# Designing a minibinder for a CHY-type domain-containing protein

The binder covers a surface of a CHY-type domain-containing protein where two kinds of chemistry meet. A charged loop begins beside a tyrosine, and next to it lies a helical patch of proline, glycine and other small residues, edged by histidine and arginine.

Target sequence: MKSVHGVPVYGVDLDAETRCAHYDSDRDVVALRFGCCDSYYACHACHEAVTDHEAQVWPRSRFDEAAVLCGVCGATLTPEAYFDAANRCPACDAAFNPGCRAHRDRYFETE

Starting minibinder, 84 residues: GIQQIVDFIDNNPVDDMDRVLDLAANEIARLMGQFRPSEYPRLTDLAVAALERHFRRRHGRPPSAADLRFFEAARKDIHNVLHF

Predicted complex (target, then binder):
Amino acid sequence: MKSVHGVPVYGVDLDAETRCAHYDSDRDVVALRFGCCDSYYACHACHEAVTDHEAQVWPRSRFDEAAVLCGVCGATLTPEAYFDAANRCPACDAAFNPGCRAHRDRYFETE
Amino acid sequence: GIQQIVDFIDNNPVDDMDRVLDLAANEIARLMGQFRPSEYPRLTDLAVAALERHFRRRHGRPPSAADLRFFEAARKDIHNVLHF
Repeated sequence: MKSVHGVPVYGVDLDAETRCAHYDSDRDVVALRFGCCDSYYACHACHEAVTDHEAQVWPRSRFDEAAVLCGVCGATLTPEAYFDAANRCPACDAAFNPGCRAHRDRYFETE
Repeated sequence: GIQQIVDFIDNNPVDDMDRVLDLAANEIARLMGQFRPSEYPRLTDLAVAALERHFRRRHGRPPSAADLRFFEAARKDIHNVLHF
């Protein structure tokens, strides 16, 4: 566990902006909340590496809660705020890895 | 397909290579559903090659050591877009 702007984040070899052992490029600065354990992880591979259960996506019933953390500034975003942000943090303008939004079925319950 | 990404980079009007990479990463993500995972290494190689051609065209010189580090970082970025 690493506290990132006051938010607990889990994963492997985390840096201060939620980069991890699996994804450490400049734009890999997003952590995602998982429905199974209600916690932020730096990526799906981090969740698999540090837990003993199958990942469950963030459920649609909780889309009114924040589920995405910007590791650069600490802003937390609802899934819809994140989807609408065009792969940039709406608070600090940090560029996000667009693969996270492109693989949204891996992290969020979709219709 | 892959040629759409290559053409997007080759024909990009932007000179700033950090910006071109950002645009390319977003275009790859937009078109990701067209690619099978077995194509990811080839897509990555061709996209990085297109970035290098774009650099040479815009700056009129071979890459310096710093420019080569940029292309190494770009390769990692593209890999991470495809695999995240």

All structures and binding effects described here are computed, with none measured experimentally.

At the start, binder helix 2 lies across target Pro98, while helix 4 follows the target loop from Tyr23 to Asp28. The binder's terminal Phe84 sits among target Tyr23, Leu32, Cys43, Gly99, Cys100 and Tyr107. Each design mutates the best binder so far, called the reference, and is compared with it.

## The terminal pocket and the two helices

Leu21Glu+Asn26Val+Phe84Leu is predicted to weaken binding greatly. No reliable complex emerges. Valine cannot keep binder Asn26's side-chain hydrogen bonding, which probably costs the link to target Asn87, and the terminal ring is gone too, so the cause is ambiguous.

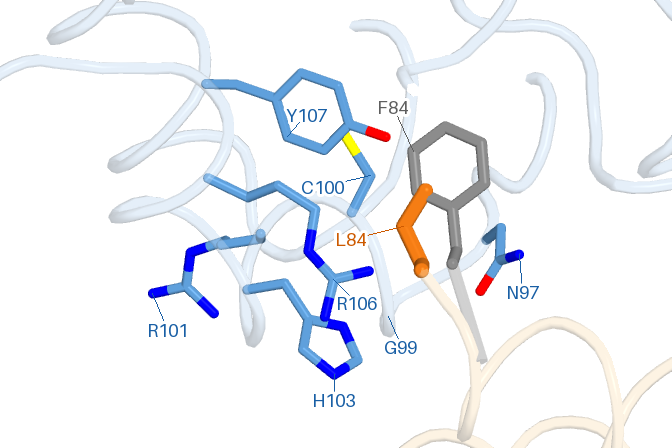
Phe84Leu overlaid on the reference pose near target Gly99, Cys100 and Tyr107, with the old side chain gray, the new one orange and target residues blue. Each close-up shows one of several predicted models, with close polar atoms joined by dashes; a bond that most other predictions lack is treated as absent in the text.

With Asn80His+Phe84Trp, predicted affinity decreases sharply. In the reference, binder Asn80 rests against target Tyr23, hydrogen-bonds to Asp28 and has a backbone hydrogen bond with Asn97. Both replacements are larger, and crowding may explain why the binder's placement becomes uncertain.

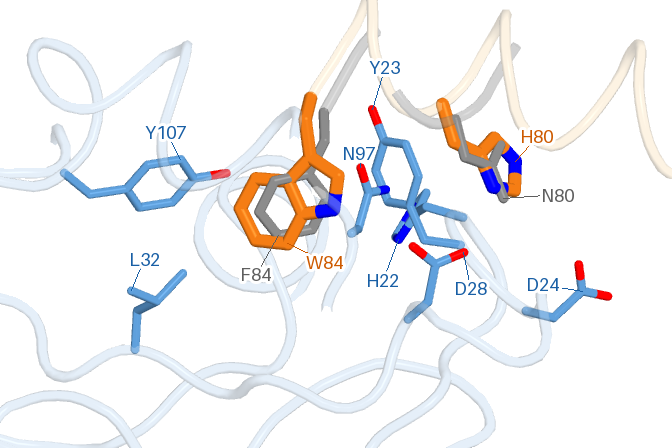
Asn80His+Phe84Trp with target Tyr23, Asp28, Asn97 and Tyr107.

Ala25Ser+Ala29Ser+Lys76Glu is predicted to bind far worse. The binder's alanines lay against target Pro98, and its lysine formed a salt bridge with target Asp24. The new geometry is unreliable, but hydroxyls beside a nonpolar ring and an acid facing an acid are both plausible penalties.

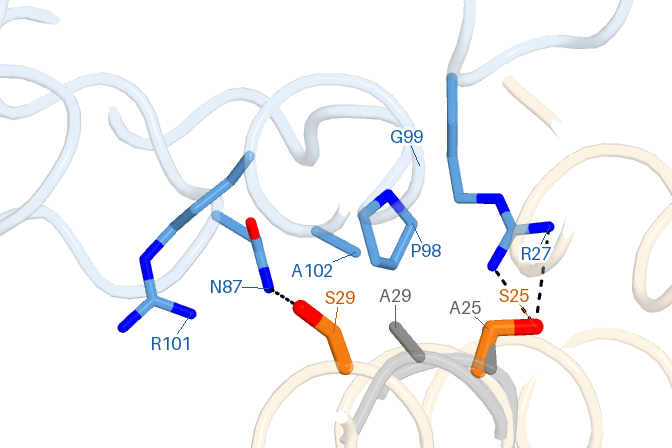
Ala25Ser+Ala29Ser with target Arg27, Pro98 and Ala102.

Asp22Ile+His83Arg decreases predicted affinity. Isoleucine cannot form binder Asp22's salt bridges with target Arg27 and Arg88, whereas binder His83's backbone hydrogen bonds could survive substitution. Without a dependable model of the complex, this remains an inference.

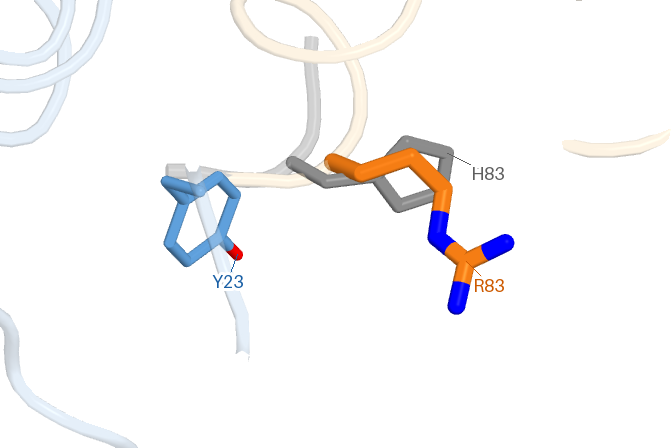
His83Arg beside target Tyr23.

For Leu82Ala+Phe84Tyr, the prediction is much weaker binding. Binder Leu82 only grazed target His103, so suspicion falls on the hydroxyl added within a largely nonpolar pocket, although no clear bound arrangement is available to check.

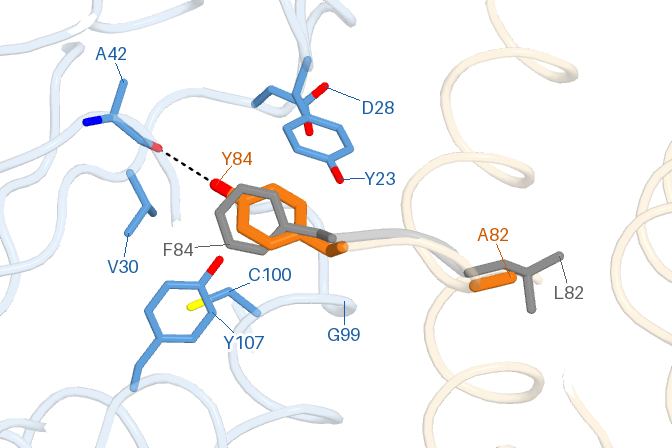
Leu82Ala+Phe84Tyr with target Tyr23, Cys100 and Tyr107.

Ala29Phe+Asn80Phe+Phe84Trp brings a large decrease in predicted affinity, and the binder has no settled position. Bulky rings may overfill the space beside target Pro98 and Tyr23, and phenylalanine cannot hydrogen-bond to target Asp28. The starting binder remains the reference.

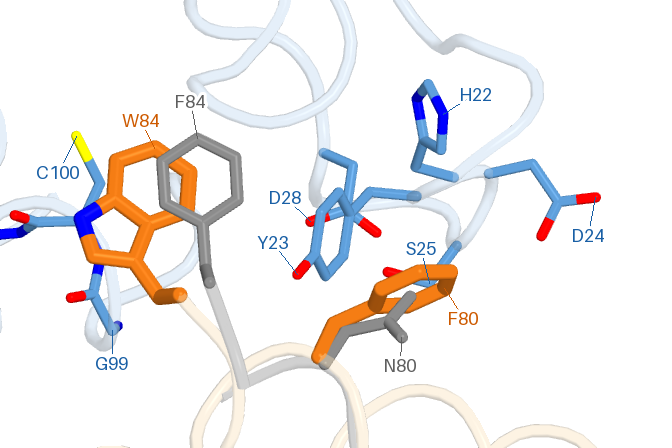
Asn80Phe+Phe84Trp overlaid on the reference pose near target Tyr23, Asp28 and Cys100.

Asp77Leu+Phe84Val is predicted to strengthen binding greatly and becomes the reference. Binder Asp77 had a hydrogen bond to target Ser25 and a salt bridge to Arg27; leucine simply lies against both. Binder Val84 still touches target Tyr23, Gly99 and Cys100 but no longer reaches Leu32, Cys43 or Tyr107, and its backbone bonds now involve target His103 and Arg106. Elsewhere, binder His83 gains packing against target Tyr23, while binder Asn26 leaves target Pro98.

Even charged loops expose carbon surfaces, and leucine may cover these without the cost of stripping water from a carboxylate. Neither mutation is tested alone, so the credit belongs to the pair.

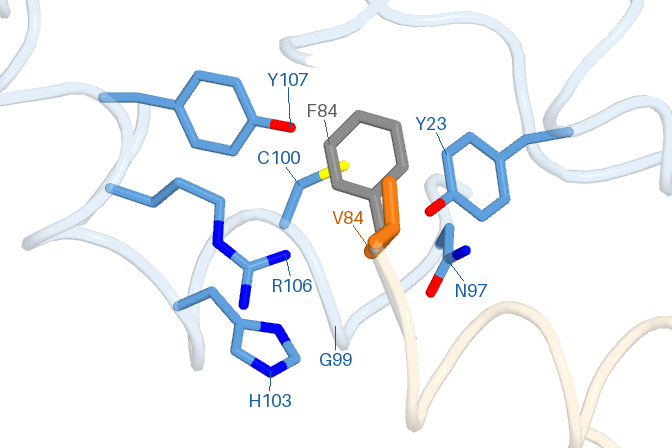
Phe84Val with target Tyr23, Gly99, Cys100, His103 and Arg106.

Met32Glu+Val84His is predicted to bind much worse. Binder Met32 covered target Ala102 and His103. Both mutations put polar groups where nonpolar ones packed, a possible reason why no convincing complex forms.

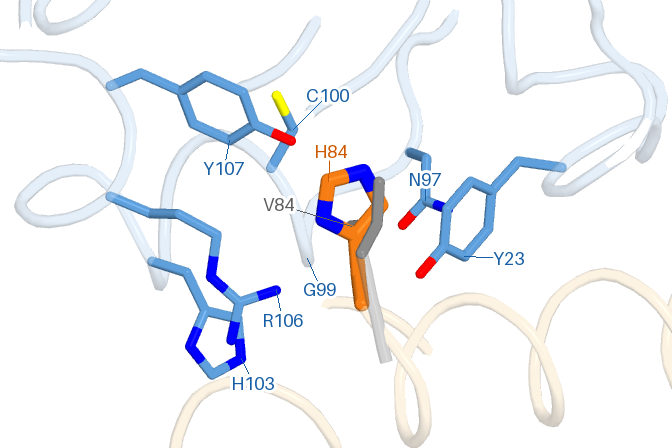
Val84His with target Tyr23, Gly99 and Cys100.

## Along the charged loop and the helical patch

Predicted affinity decreases steeply with Asn80Gly+Val81Ile. Glycine loses the hydrogen bonds to target Asp28 and Asn97 and only brushes Tyr23 and Asn97. Isoleucine keeps valine's contact with target Pro98, adding Gly99 and a backbone bond to His103. These additions apparently cannot offset the missing asparagine, and glycine may also loosen the helix.

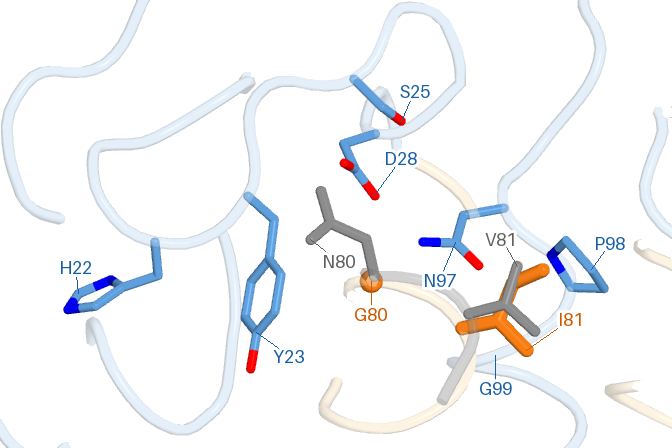
Asn80Gly+Val81Ile with target Tyr23, Asp28, Asn97 and Pro98.

Ala25Arg+Leu77Ile is predicted to weaken binding substantially. The new arginine still touches target Pro98 but also presses against the like-charged target Arg27. Isoleucine loses leucine's hold on target Ser25 and Arg27, and binder Lys76 stops packing against target Asp24 and Ser25. Both repulsion and altered branching could disturb the fit along this loop.

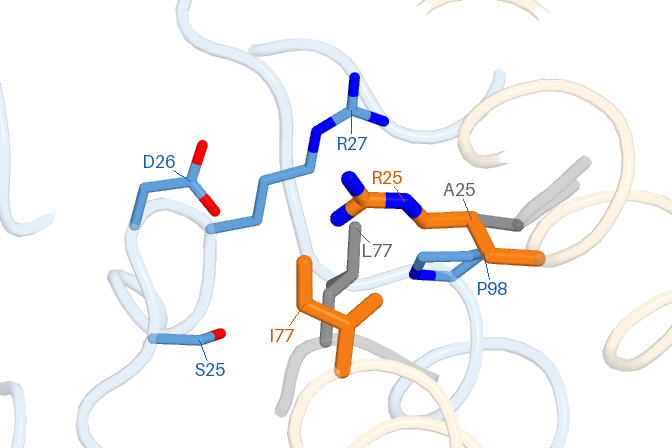
Ala25Arg+Leu77Ile with target Ser25, Arg27 and Pro98.

Met32His+His83Arg leaves predicted affinity essentially unchanged and is not kept. Binder His32 covers target Ala102 and His103 as methionine did, adding a hydrogen bond to the latter. Binder Arg83 preserves the contacts with target Tyr23 and Arg106. Backbone bonds from binder Asn80 to target Asn97 and from binder Leu82 to target His103 disappear, perhaps cancelling any gain.

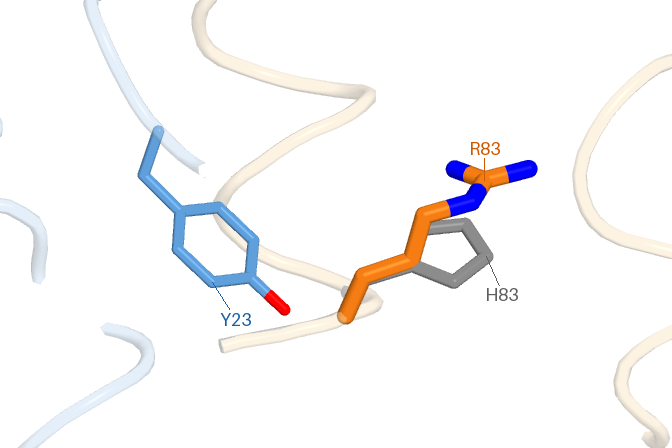
His83Arg next to target Tyr23.

With Asn80Ile+Val81Gln+Leu82Phe, the design is predicted to bind far worse, and its placement is unresolved. The hydrogen-bond donor facing target Asp28 becomes nonpolar, while the residue on target Pro98 becomes polar, probably mismatching both sites.

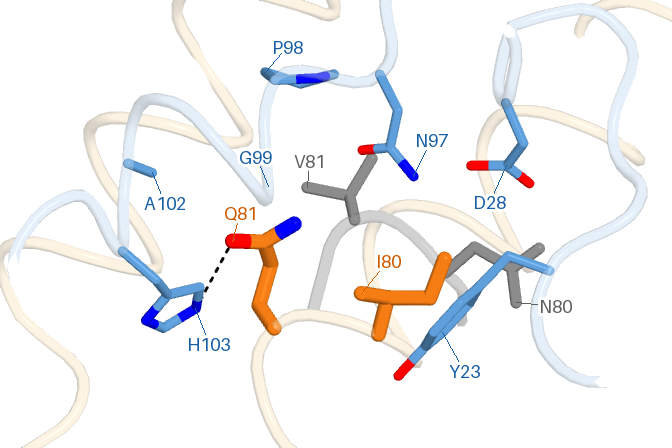
Asn80Ile+Val81Gln with target Tyr23, Asp28 and Pro98.

Ala25Leu+Ala73Arg increases predicted affinity, and both mutations are carried forward. Binder Leu25 trades alanine's contact with target Pro98 for packing against Arg27. Binder position 73, previously without a lasting contact, now forms a salt bridge with target Asp26. These gains seem to outweigh the new arginine's closeness to target Arg27 and the loss of binder Lys76's packing against target Asp24.

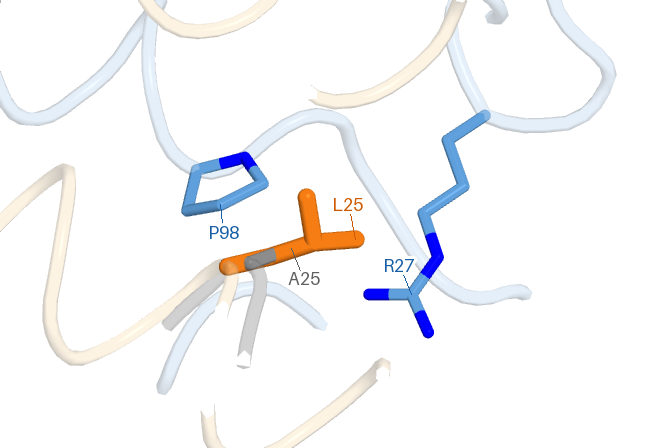
Ala25Leu with target Arg27 and Pro98.

Asn80Asp+Val81Lys+Val84Ala is predicted to weaken binding severely. The modelled complex is too uncertain to read, but chemistry suggests several problems: an acid facing target Asp28, a charge over target Pro98, and less side chain to fill the terminal pocket.

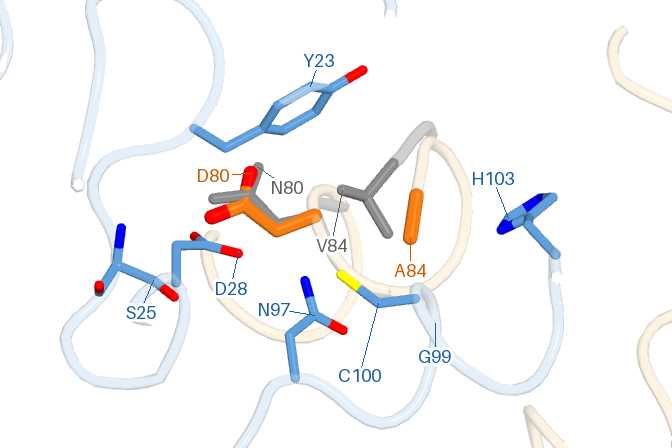
Asn80Asp+Val84Ala overlaid on the reference pose near target Tyr23, Asp28 and Cys100.

## The rim and centre of the interface

Met32His+Leu68Gln+His83Arg is predicted to bind better and becomes the reference. Binder positions 32 and 83 keep their partners, and position 68 has no persistent target contact before or after, so the contacts do not explain the gain. Because Met32His+His83Arg was neutral earlier, the difference could come from the glutamine or from the changed background.

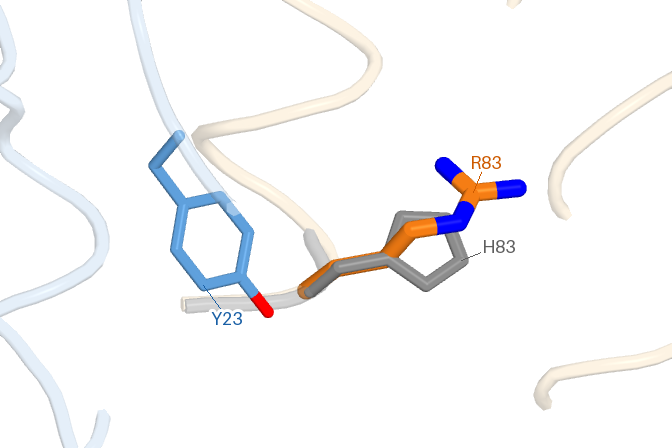
His83Arg alongside target Tyr23.

For Asp22Ser+Ala29Leu+Asn80Leu, predicted affinity decreases greatly, and the binder cannot be placed reliably. The mutations remove the side chains that formed a salt bridge with target Arg27 and a hydrogen bond with Asp28, while adding bulk against target Pro98. Any of these could contribute.

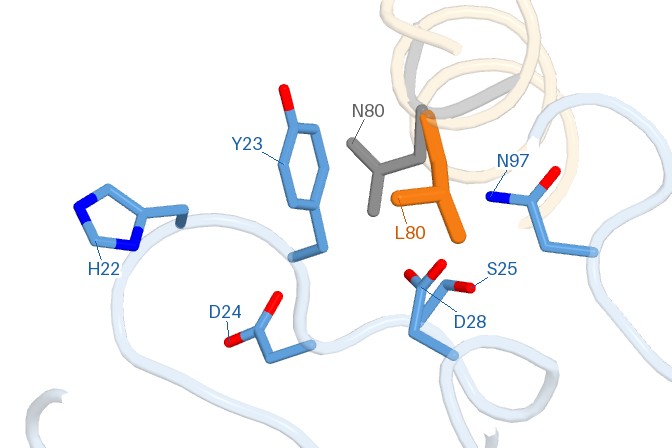
Asn80Leu overlaid on the reference pose near target Tyr23, Asp28 and Asn97.

His32Met+Arg73Leu is predicted to bind much worse. Methionine covers target Ala102 and His103 just as histidine did, but leucine loses the packing and salt bridge with target Asp26. That loss is the likelier cause, although the mutations are not tested separately.

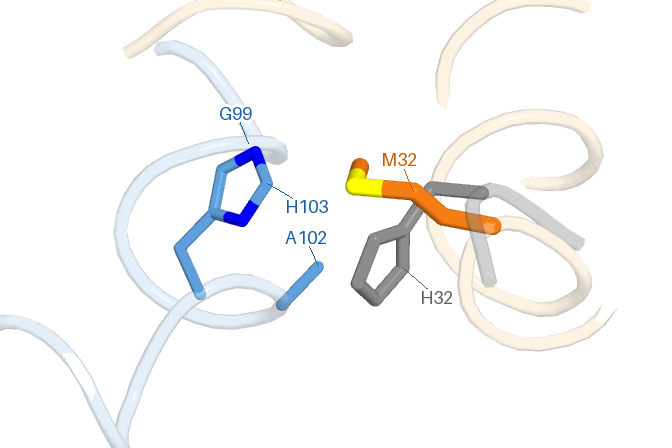
His32Met with target Gly99, Ala102 and His103.

## The whole interface

The best design is the starting binder with Ala25Leu+Met32His+Leu68Gln+Ala73Arg+Asp77Leu+His83Arg+Phe84Val. It is predicted to bind far better than the start, and its interface is modelled with confidence.

Best sequence: GIQQIVDFIDNNPVDDMDRVLDLALNEIARLHGQFRPSEYPRLTDLAVAALERHFRRRHGRPPSAADQRFFERARKLIHNVLRV

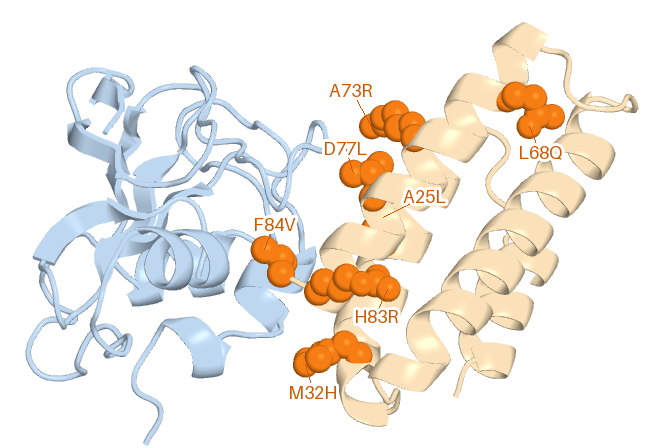
The final complex, with the target pale blue, the binder pale orange and side chains that differ from the start as orange spheres.

At the centre, the predictions favor binder Asn80, a compact amide that meets target Tyr23, Asp28 and Asn97. Every design replacing it fares far worse, though always with other mutations present. Around it they favor small nonpolar binder residues: Ala29 and Val81 on target Pro98, and Val84 against target Tyr23, Gly99 and Cys100. Designs with leucine, alanine, histidine, tyrosine or tryptophan at that terminus all lose ground, again in combination.

Along the charged loop, the favored binder offers Leu25 and Leu77 for packing, flanked by complementary charges: Asp22 for target Arg27, Arg73 for target Asp26 and Lys76 for target Asp24. Binder positions 32 and 83 appear more tolerant, keeping their main contacts with methionine or histidine at the former and histidine or arginine at the latter. The predictions argue against removing those salt bridges, placing a positive charge at binder position 25, or putting polar or much bulkier side chains at binder positions 29 and 81 over target Pro98.